Designing a minibinder for a bacterial GCN5 family acetyltransferase

A surface rich in charged and small polar side chains is well solvated, so a binder must compensate for the water it displaces. This site on a bacterial GCN5 family acetyltransferase posed that problem, mixing carboxylates, serines and histidines with small nonpolar patches. All structures, and all verdicts on whether a mutation strengthened, weakened or maintained binding, came from computation rather than experiment.

Target sequence: MVSALTIRPATDHDGDAIGNLIKAVFSDYPGCVFDRHGEFPERDAIASSFAADHGHIWVVEDAQSRILGCLGVTYSPAIGKAELHKVYLDRATRGQGIAQRMLTTALNWLGQTHVDCTDIVLWTDIRFEAGHRFYEKCGFTRTGETRDLDDLSVSSEYRFAANPADIRARIRQS

Starting binder: MTEREEGEEIARRLLREQGVDELSPEEAEELVARYAPLAAAFKSEDEFRSFLKPKLKRLLREIRRAQ

In silico complex, binder last:
Amino acid sequence: MVSALTIRPATDHDGDAIGNLIKAVFSDYPGCVFDRHGEFPERDAIASSFAADHGHIWVVEDAQSRILGCLGVTYSPAIGKAELHKVYLDRATRGQGIAQRMLTTALNWLGQTHVDCTDIVLWTDIRFEAGHRFYEKCGFTRTGETRDLDDLSVSSEYRFAANPADIRARIRQS
Amino acid sequence: MTEREEGEEIARRLLREQGVDELSPEEAEELVARYAPLAAAFKSEDEFRSFLKPKLKRLLREIRRAQ
């Protein structure tokens, strides 16, 4: 059990720690290779890049300021949809409800910042099975769409979607 | 030339190279204006281009899906 975990906004200085987190998470999945330069060129502008996409990104840190998780959201005013990005949690955070707390934080921010948003989506690697179960438990559904990425991992991703209000209601009743 | 203007030139060049006829001039300029100020935080032009390519790819996918 990790002692006290804090959720806070990321800053542009968190990029290296977030990169280390992603590498650690990918190490649990055979065939997943984290190409930091090709896949995370925005690391020194991580918070600013989310802000440019009308979004925000949070990190989870422990009492020693180690970064053990992140979750970001972007928003498209042109189509009125939000999207989750950079959803990663270190295995040390398991069993503490931190994924649900991060999602709640992001959905509350979204409801306050983009008040008319009724659609949130995400794409996640088909290999990230614990993530799939988490999203479905929270009320996301698979749209049936997949996509292939041109990356070193030769990744394929599933698309999940939900209405943010339905997720907030489901979490509140759980 | 300011760092913002350099970022604008890089972004416009990427748009031309990718042949993005599907974007209106207004959409192309919004993409440029949105991301050009970030260019100074990247280690190189190549890394900034690597950041921009997924943004363009997502926008194009959204346009195709809406049709």

The 67-residue binder met the target through its second and third helices and the loop between them. It served as the first reference, the design from which each mutant was made and against which it was compared.

The first mutant changed binder Lys43 to His and Phe51 to Glu. Lys43, in the loop, had formed a salt bridge with target Asp44, while Phe51, in helix 3, lay against target Glu42 and Ser49. This mutant ranked far lower and had no reliable bound structure. A carboxylate beside Glu42 was plausibly repulsive, although losing the lysine may also have mattered.

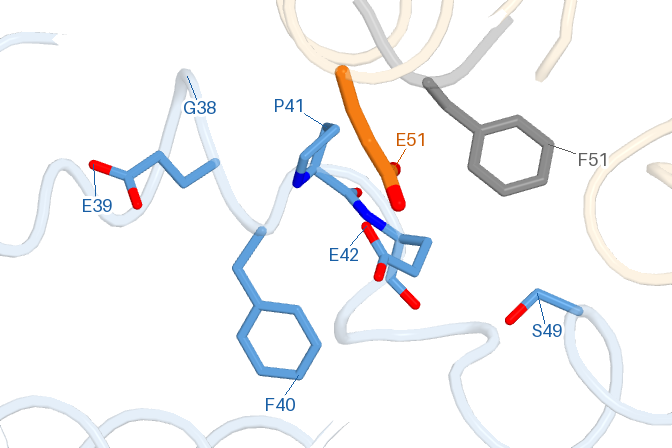
Binder Phe51 to Glu is overlaid on the reference pose near target Pro41, Glu42 and Ser49, with the old side chain gray, the new one orange and target residues blue. Dashes in these pictures mark polar contacts in a single prediction; the text goes by what most predictions agree on, which may be fewer bonds.

Next came Glu47 to Pro and Arg65 to Ala, both in binder helix 3. Glu47 had hydrogen-bonded to target His37, touched Pro41 and paired with Arg43. Arg65 had paired with target Glu145, close to the like charges of Lys81 and Arg159. The combination was predicted to be harmless but was not adopted. Pro47 retained only the Pro41 contact, and Ala65 had no stable partner. New packing elsewhere, on target Asp44, Ala45 and Asp53, may have offset the losses.

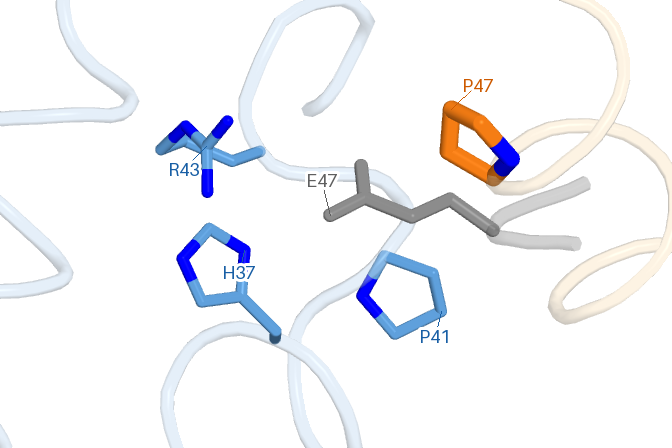
Binder Glu47 to Pro is shown with target His37, Pro41 and Arg43.

Binder Phe42, a loop residue resting on target Pro41 and Glu42, was changed to Leu. The mutant was a poorer predicted binder. Leucine touched target Glu42, Asp44 and Ala45 but left Pro41, and binder Glu47 lost its hydrogen bond to target His37. A flat aromatic face probably suited the proline ring better.

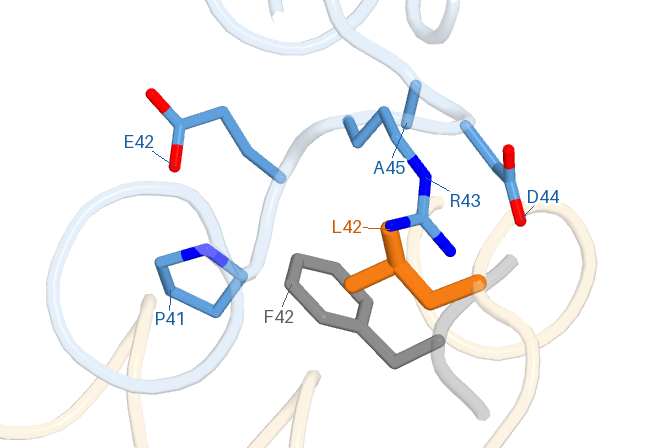
Binder Phe42 to Leu is shown with target Pro41, Glu42, Asp44 and Ala45.

Binder Phe42 to Val replaced the same ring over target Pro41 and Glu42. This mutant was predicted to bind far more weakly. Valine reached only Pro41, which binder Phe51 now also touched, and was presumably too short to cover the patch.

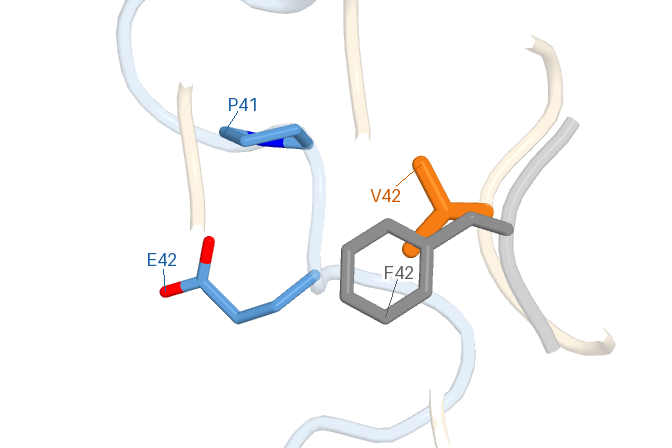
Binder Phe42 to Val appears beside target Pro41 and Glu42.

Binder Phe42 to Gln offered those two target residues a polar amide. It ranked far lower, and no convincing complex emerged. Together, the three substitutions suggested that this position needed a broad nonpolar surface.

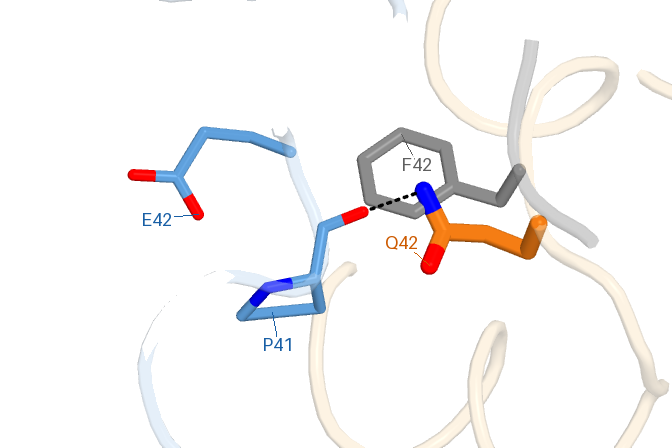
Binder Phe42 to Gln appears beside target Pro41 and Glu42.

Another mutant combined binder Leu23 to Ile with Ala41 to Leu. Leu23 occupied a loop with no lasting target contact, and Ala41, in helix 2, only grazed target Asp44 and Ala45. The pair was predicted to improve binding, and this mutant became the reference. Leu41 packed against target Ala45, while binder Arg34, Phe42 and Lys55 gained packing on target His54, Ala45 and Asp53, respectively. Ile23 still had no partner, so the leucine's added nonpolar reach was the likelier cause, though neither mutation was tested alone.

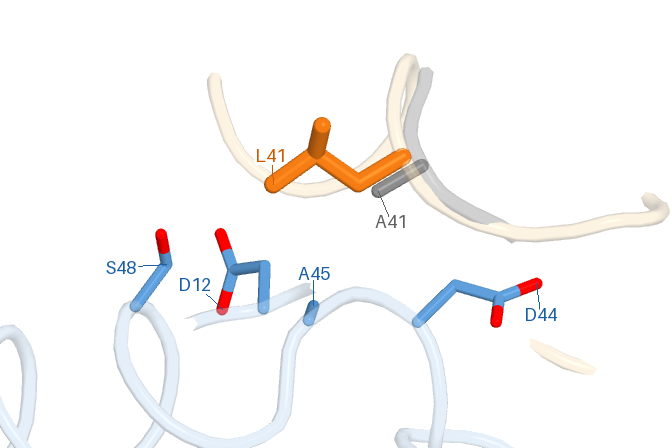
Binder Ala41 to Leu is shown with target Asp44, Ala45 and Ser48.

Binder Phe51, which now lay against target Pro41, Glu42 and Ser49, was then changed to Tyr. The mutant was a better predicted binder and became the reference, carrying Ile23 and Leu41 with it. Tyrosine kept the same partners, and binder Arg34 gained a hydrogen bond to the backbone of target Ala52. The hydroxyl may have suited the polar surroundings, but it showed no hydrogen bond to the target, so the local contacts did not explain the gain.

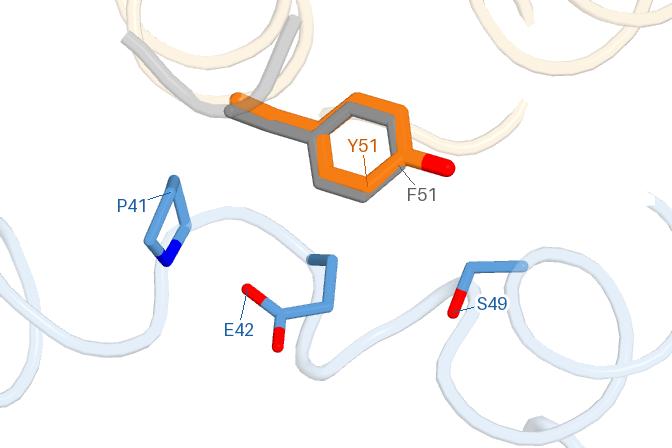
Binder Phe51 to Tyr is shown with target Pro41, Glu42 and Ser49.

Binder Phe42 to Tyr was paired with Ala66 to Pro. Phe42 had covered target Pro41, Glu42 and Ala45, whereas Ala66, in helix 3, just brushed target Ala78. The mutations were predicted to impair binding severely. Tyr42 lay on target Asp44 and Ala45 instead. Binder Tyr51 gained a hydrogen bond to target Ser49, but binder Lys43 and Glu47 lost their polar links to target Asp44 and His37. The added hydroxyl may have displaced the loop, or proline may have disturbed the helix end.

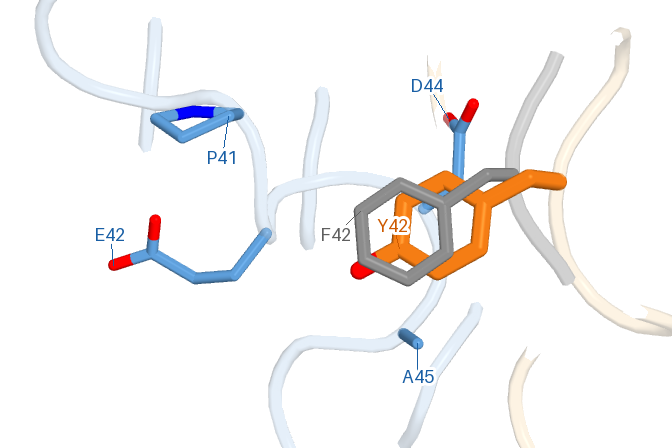
Binder Phe42 to Tyr is shown with target Pro41, Glu42, Asp44 and Ala45.

Binder Leu41 to Met and Tyr51 to Arg altered the side chains covering target Ala45 and the patch of Pro41, Glu42 and Ser49, respectively. The mutant ranked far lower and could not be placed reliably on the target. Any attraction between arginine and Glu42 apparently failed to make up for the lost ring, although methionine's share was unknown.

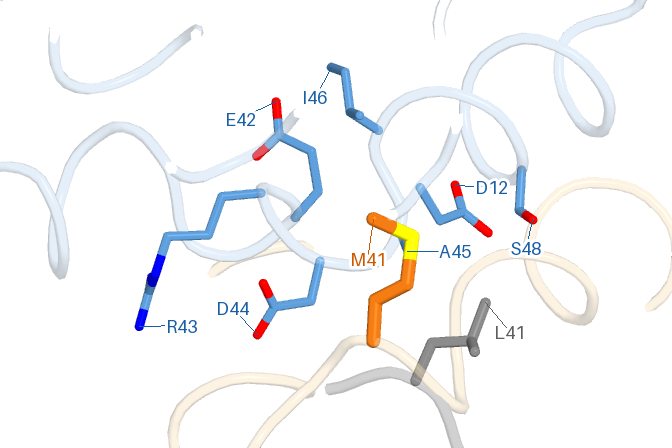
Binder Leu41 to Met is overlaid on the reference pose near target Asp44, Ala45 and Ser48.

In binder helix 2, Tyr35 to Ile accompanied Leu38 to Phe. Tyr35 had touched target Ala52 and hydrogen-bonded to Asp53, while Leu38 sat on target Ser48 and Ser49. The result was a much poorer predicted binder, with an uncertain binding mode. Isoleucine could not supply the hydrogen bond, and phenylalanine may have crowded the serines.

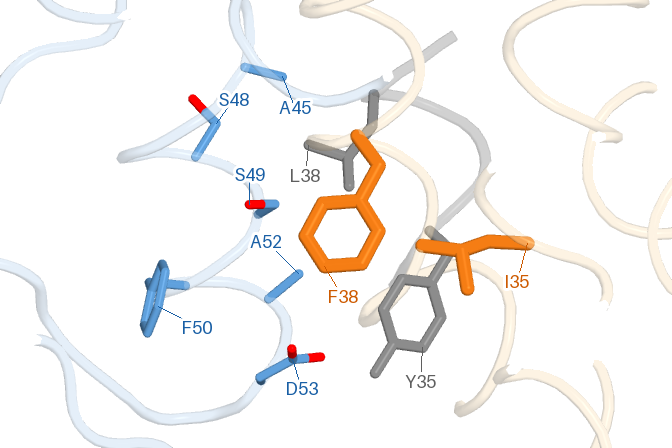
Binder Tyr35 to Ile and Leu38 to Phe are overlaid on the reference pose near target Ser48, Ser49, Ala52 and Asp53.

Binder Tyr35 to Gln was combined with Glu47 to Tyr. The old tyrosine had engaged target Ala52 and Asp53, and the glutamate target His37, Pro41 and Arg43. The pair was predicted to be very harmful, leaving no dependable complex. Flexible glutamine may have replaced the ring's packing poorly, though the added bulk at binder position 47 could also have contributed.

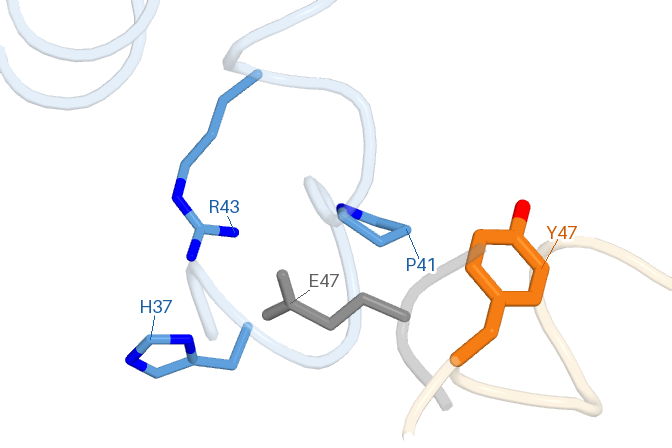
Binder Glu47 to Tyr is overlaid on the reference pose near target His37, Pro41 and Arg43.

The next mutant carried binder Leu41 to Tyr and Ser50 to Ile. Leu41 had rested on target Ala45, and Ser50, in helix 3, had scarcely reached target Pro41. It ranked about level with the reference, which was retained. Tyr41 touched target Asp44 and Ala45, and Ile50 touched target Gly38 and Pro41, but binder Phe42 lost contact with Ala45. The gains and losses may have cancelled.

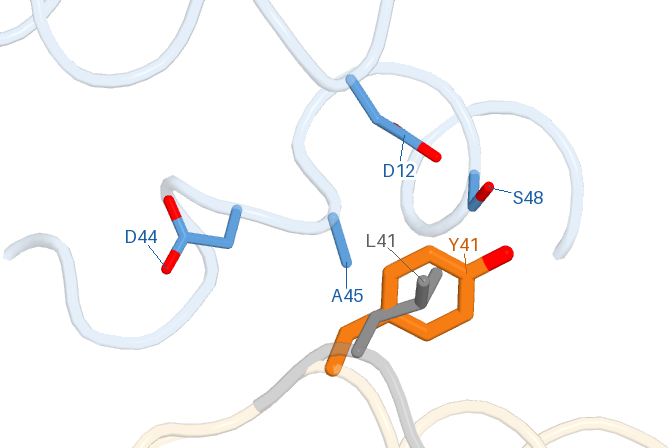
Binder Leu41 to Tyr is shown with target Asp44, Ala45 and Ser48.

Binder Tyr51 to His exchanged the ring lying on target Pro41, Glu42 and Ser49. The mutant was predicted to bind far more weakly, and its placement was unresolved. Aromaticity alone seemed insufficient here, since the smaller, more polar imidazole did not substitute for a six-membered ring.

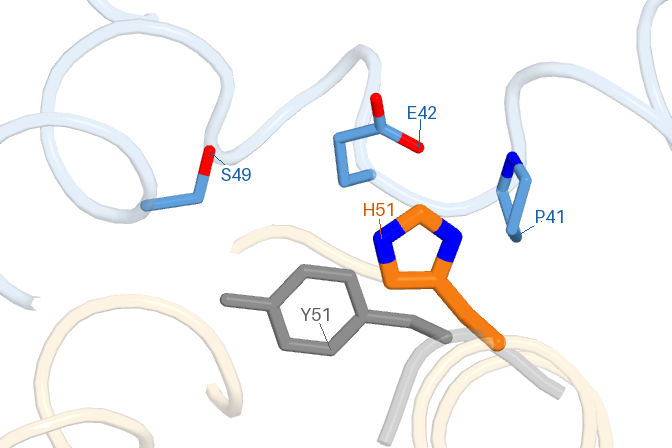
Binder Tyr51 to His is overlaid on the reference pose near target Pro41, Glu42 and Ser49.

Binder Tyr35 to Glu and Lys55 to Gln both involved target Asp53, which had accepted a hydrogen bond from the tyrosine and formed a salt bridge with the helix 3 lysine. This mutant ranked far lower, without a trustworthy bound model. Placing an acid near Asp53 while removing a positive charge probably turned attraction into repulsion.

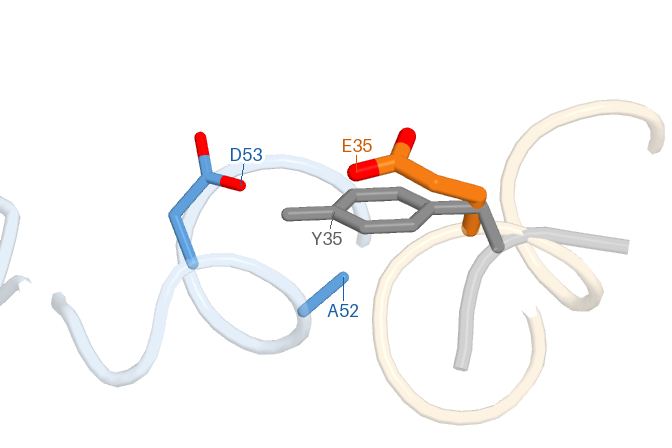
Binder Tyr35 to Glu is overlaid on the reference pose near target Ala52 and Asp53.

Binder Glu47, the partner of target His37, Pro41 and Arg43, was next changed to Leu. The mutation was predicted to be harmless, and the reference stood. Leucine packed against His37 and Pro41 without the hydrogen bond or salt bridge, and binder Arg34 lost its bond to the target Ala52 backbone. Nonpolar contact here seemed worth about as much as the polar interactions it replaced.

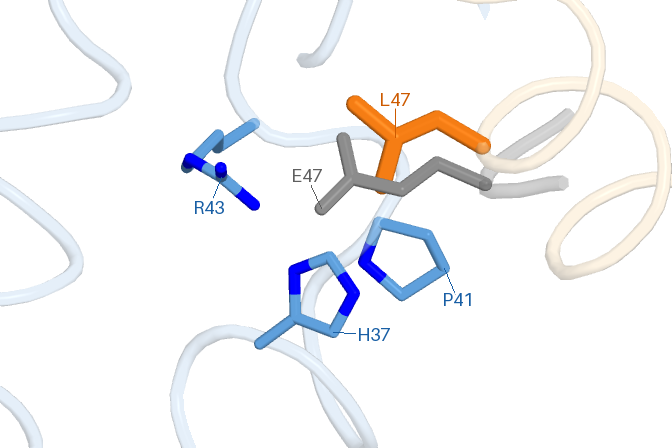
Binder Glu47 to Leu is shown with target His37, Pro41 and Arg43.

Arg34 to Trp and Leu41 to Arg were made together in binder helix 2. Arg34 had packed against and hydrogen-bonded to target Ala52 and His54, while Leu41 covered target Ala45. The pair was predicted to impair binding greatly. Trp34 kept the packing and the Ala52 backbone bond but not the His54 hydrogen bond. Arg41 still touched target Ala45, adding a salt bridge to Asp12 and a hydrogen bond to the Asp44 backbone, while binder Leu38 lost target Ser49. These mixed changes did not readily explain so large a drop.

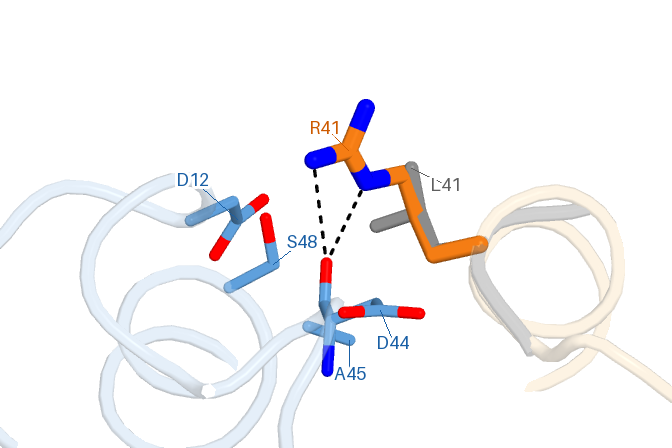
Binder Leu41 to Arg is shown with target Asp12, Asp44 and Ala45.

Binder Arg34 to Phe and Tyr35 to Phe changed neighbors that had hydrogen-bonded along target Ala52, Asp53 and His54. The mutant was a far poorer predicted binder and found no well-defined position. Neither new side chain could donate a hydrogen bond, which suggested that this stretch required polar partners as well as packing.

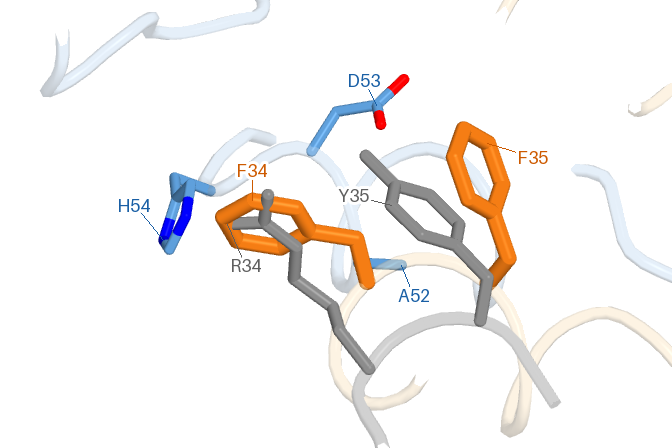
Binder Arg34 to Phe and Tyr35 to Phe are overlaid on the reference pose near target Ala52, Asp53 and His54.

Binder Arg34 to Tyr was joined with Lys43 to Asn, replacing the partner of target Ala52 and His54 and that of target Asp44. The mutant ranked far lower, and its contacts could not be assigned reliably. Loss of the Asp44 salt bridge, or of positive charge generally near this acidic surface, was a plausible cause.

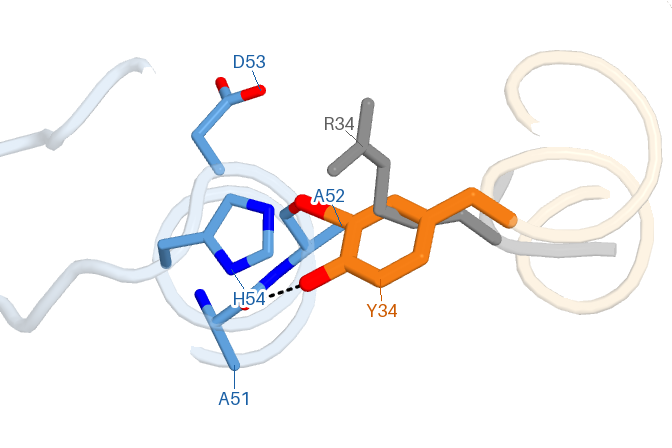
Binder Arg34 to Tyr is shown with target Ala52, Asp53 and His54.

The best design overall carried Leu23 to Ile, Ala41 to Leu and Phe51 to Tyr, and was predicted to bind more tightly than the starting binder. Its confidently modelled interface also paired binder Arg58 with target Glu83, and binder Glu62 with target Ser76 and Ile79.

Final binder: MTEREEGEEIARRLLREQGVDEISPEEAEELVARYAPLAALFKSEDEFRSYLKPKLKRLLREIRRAQ

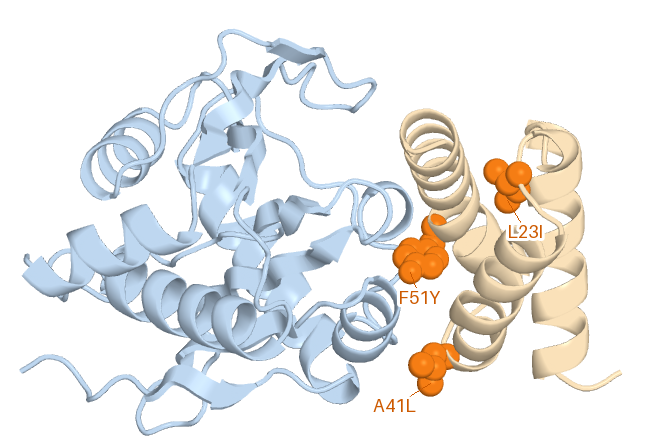
The final complex is shown with the target pale blue, the binder pale orange and the side chains that differ from the start as orange spheres.

The predictions favored a binder that covered target Pro41 and Glu42 with aromatic rings: phenylalanine at binder position 42, and tyrosine, ahead of phenylalanine, at 51. Leu41 over target Ala45 was favored in company with Ile23. Around this center, the predictions supported keeping binder Leu38 on the target serines, and Arg34, Tyr35, Lys43 and Lys55 as hydrogen-bond donors or positive charges facing target Asp44, Ala52, Asp53 and His54, although that evidence came only from double mutants. Binder position 47 was more permissive, accepting leucine and, alongside Ala65, proline. The changes to avoid were smaller or more polar side chains at 42, histidine at 51, and probably also charges at 51 or the loss of partners for the target's aspartates.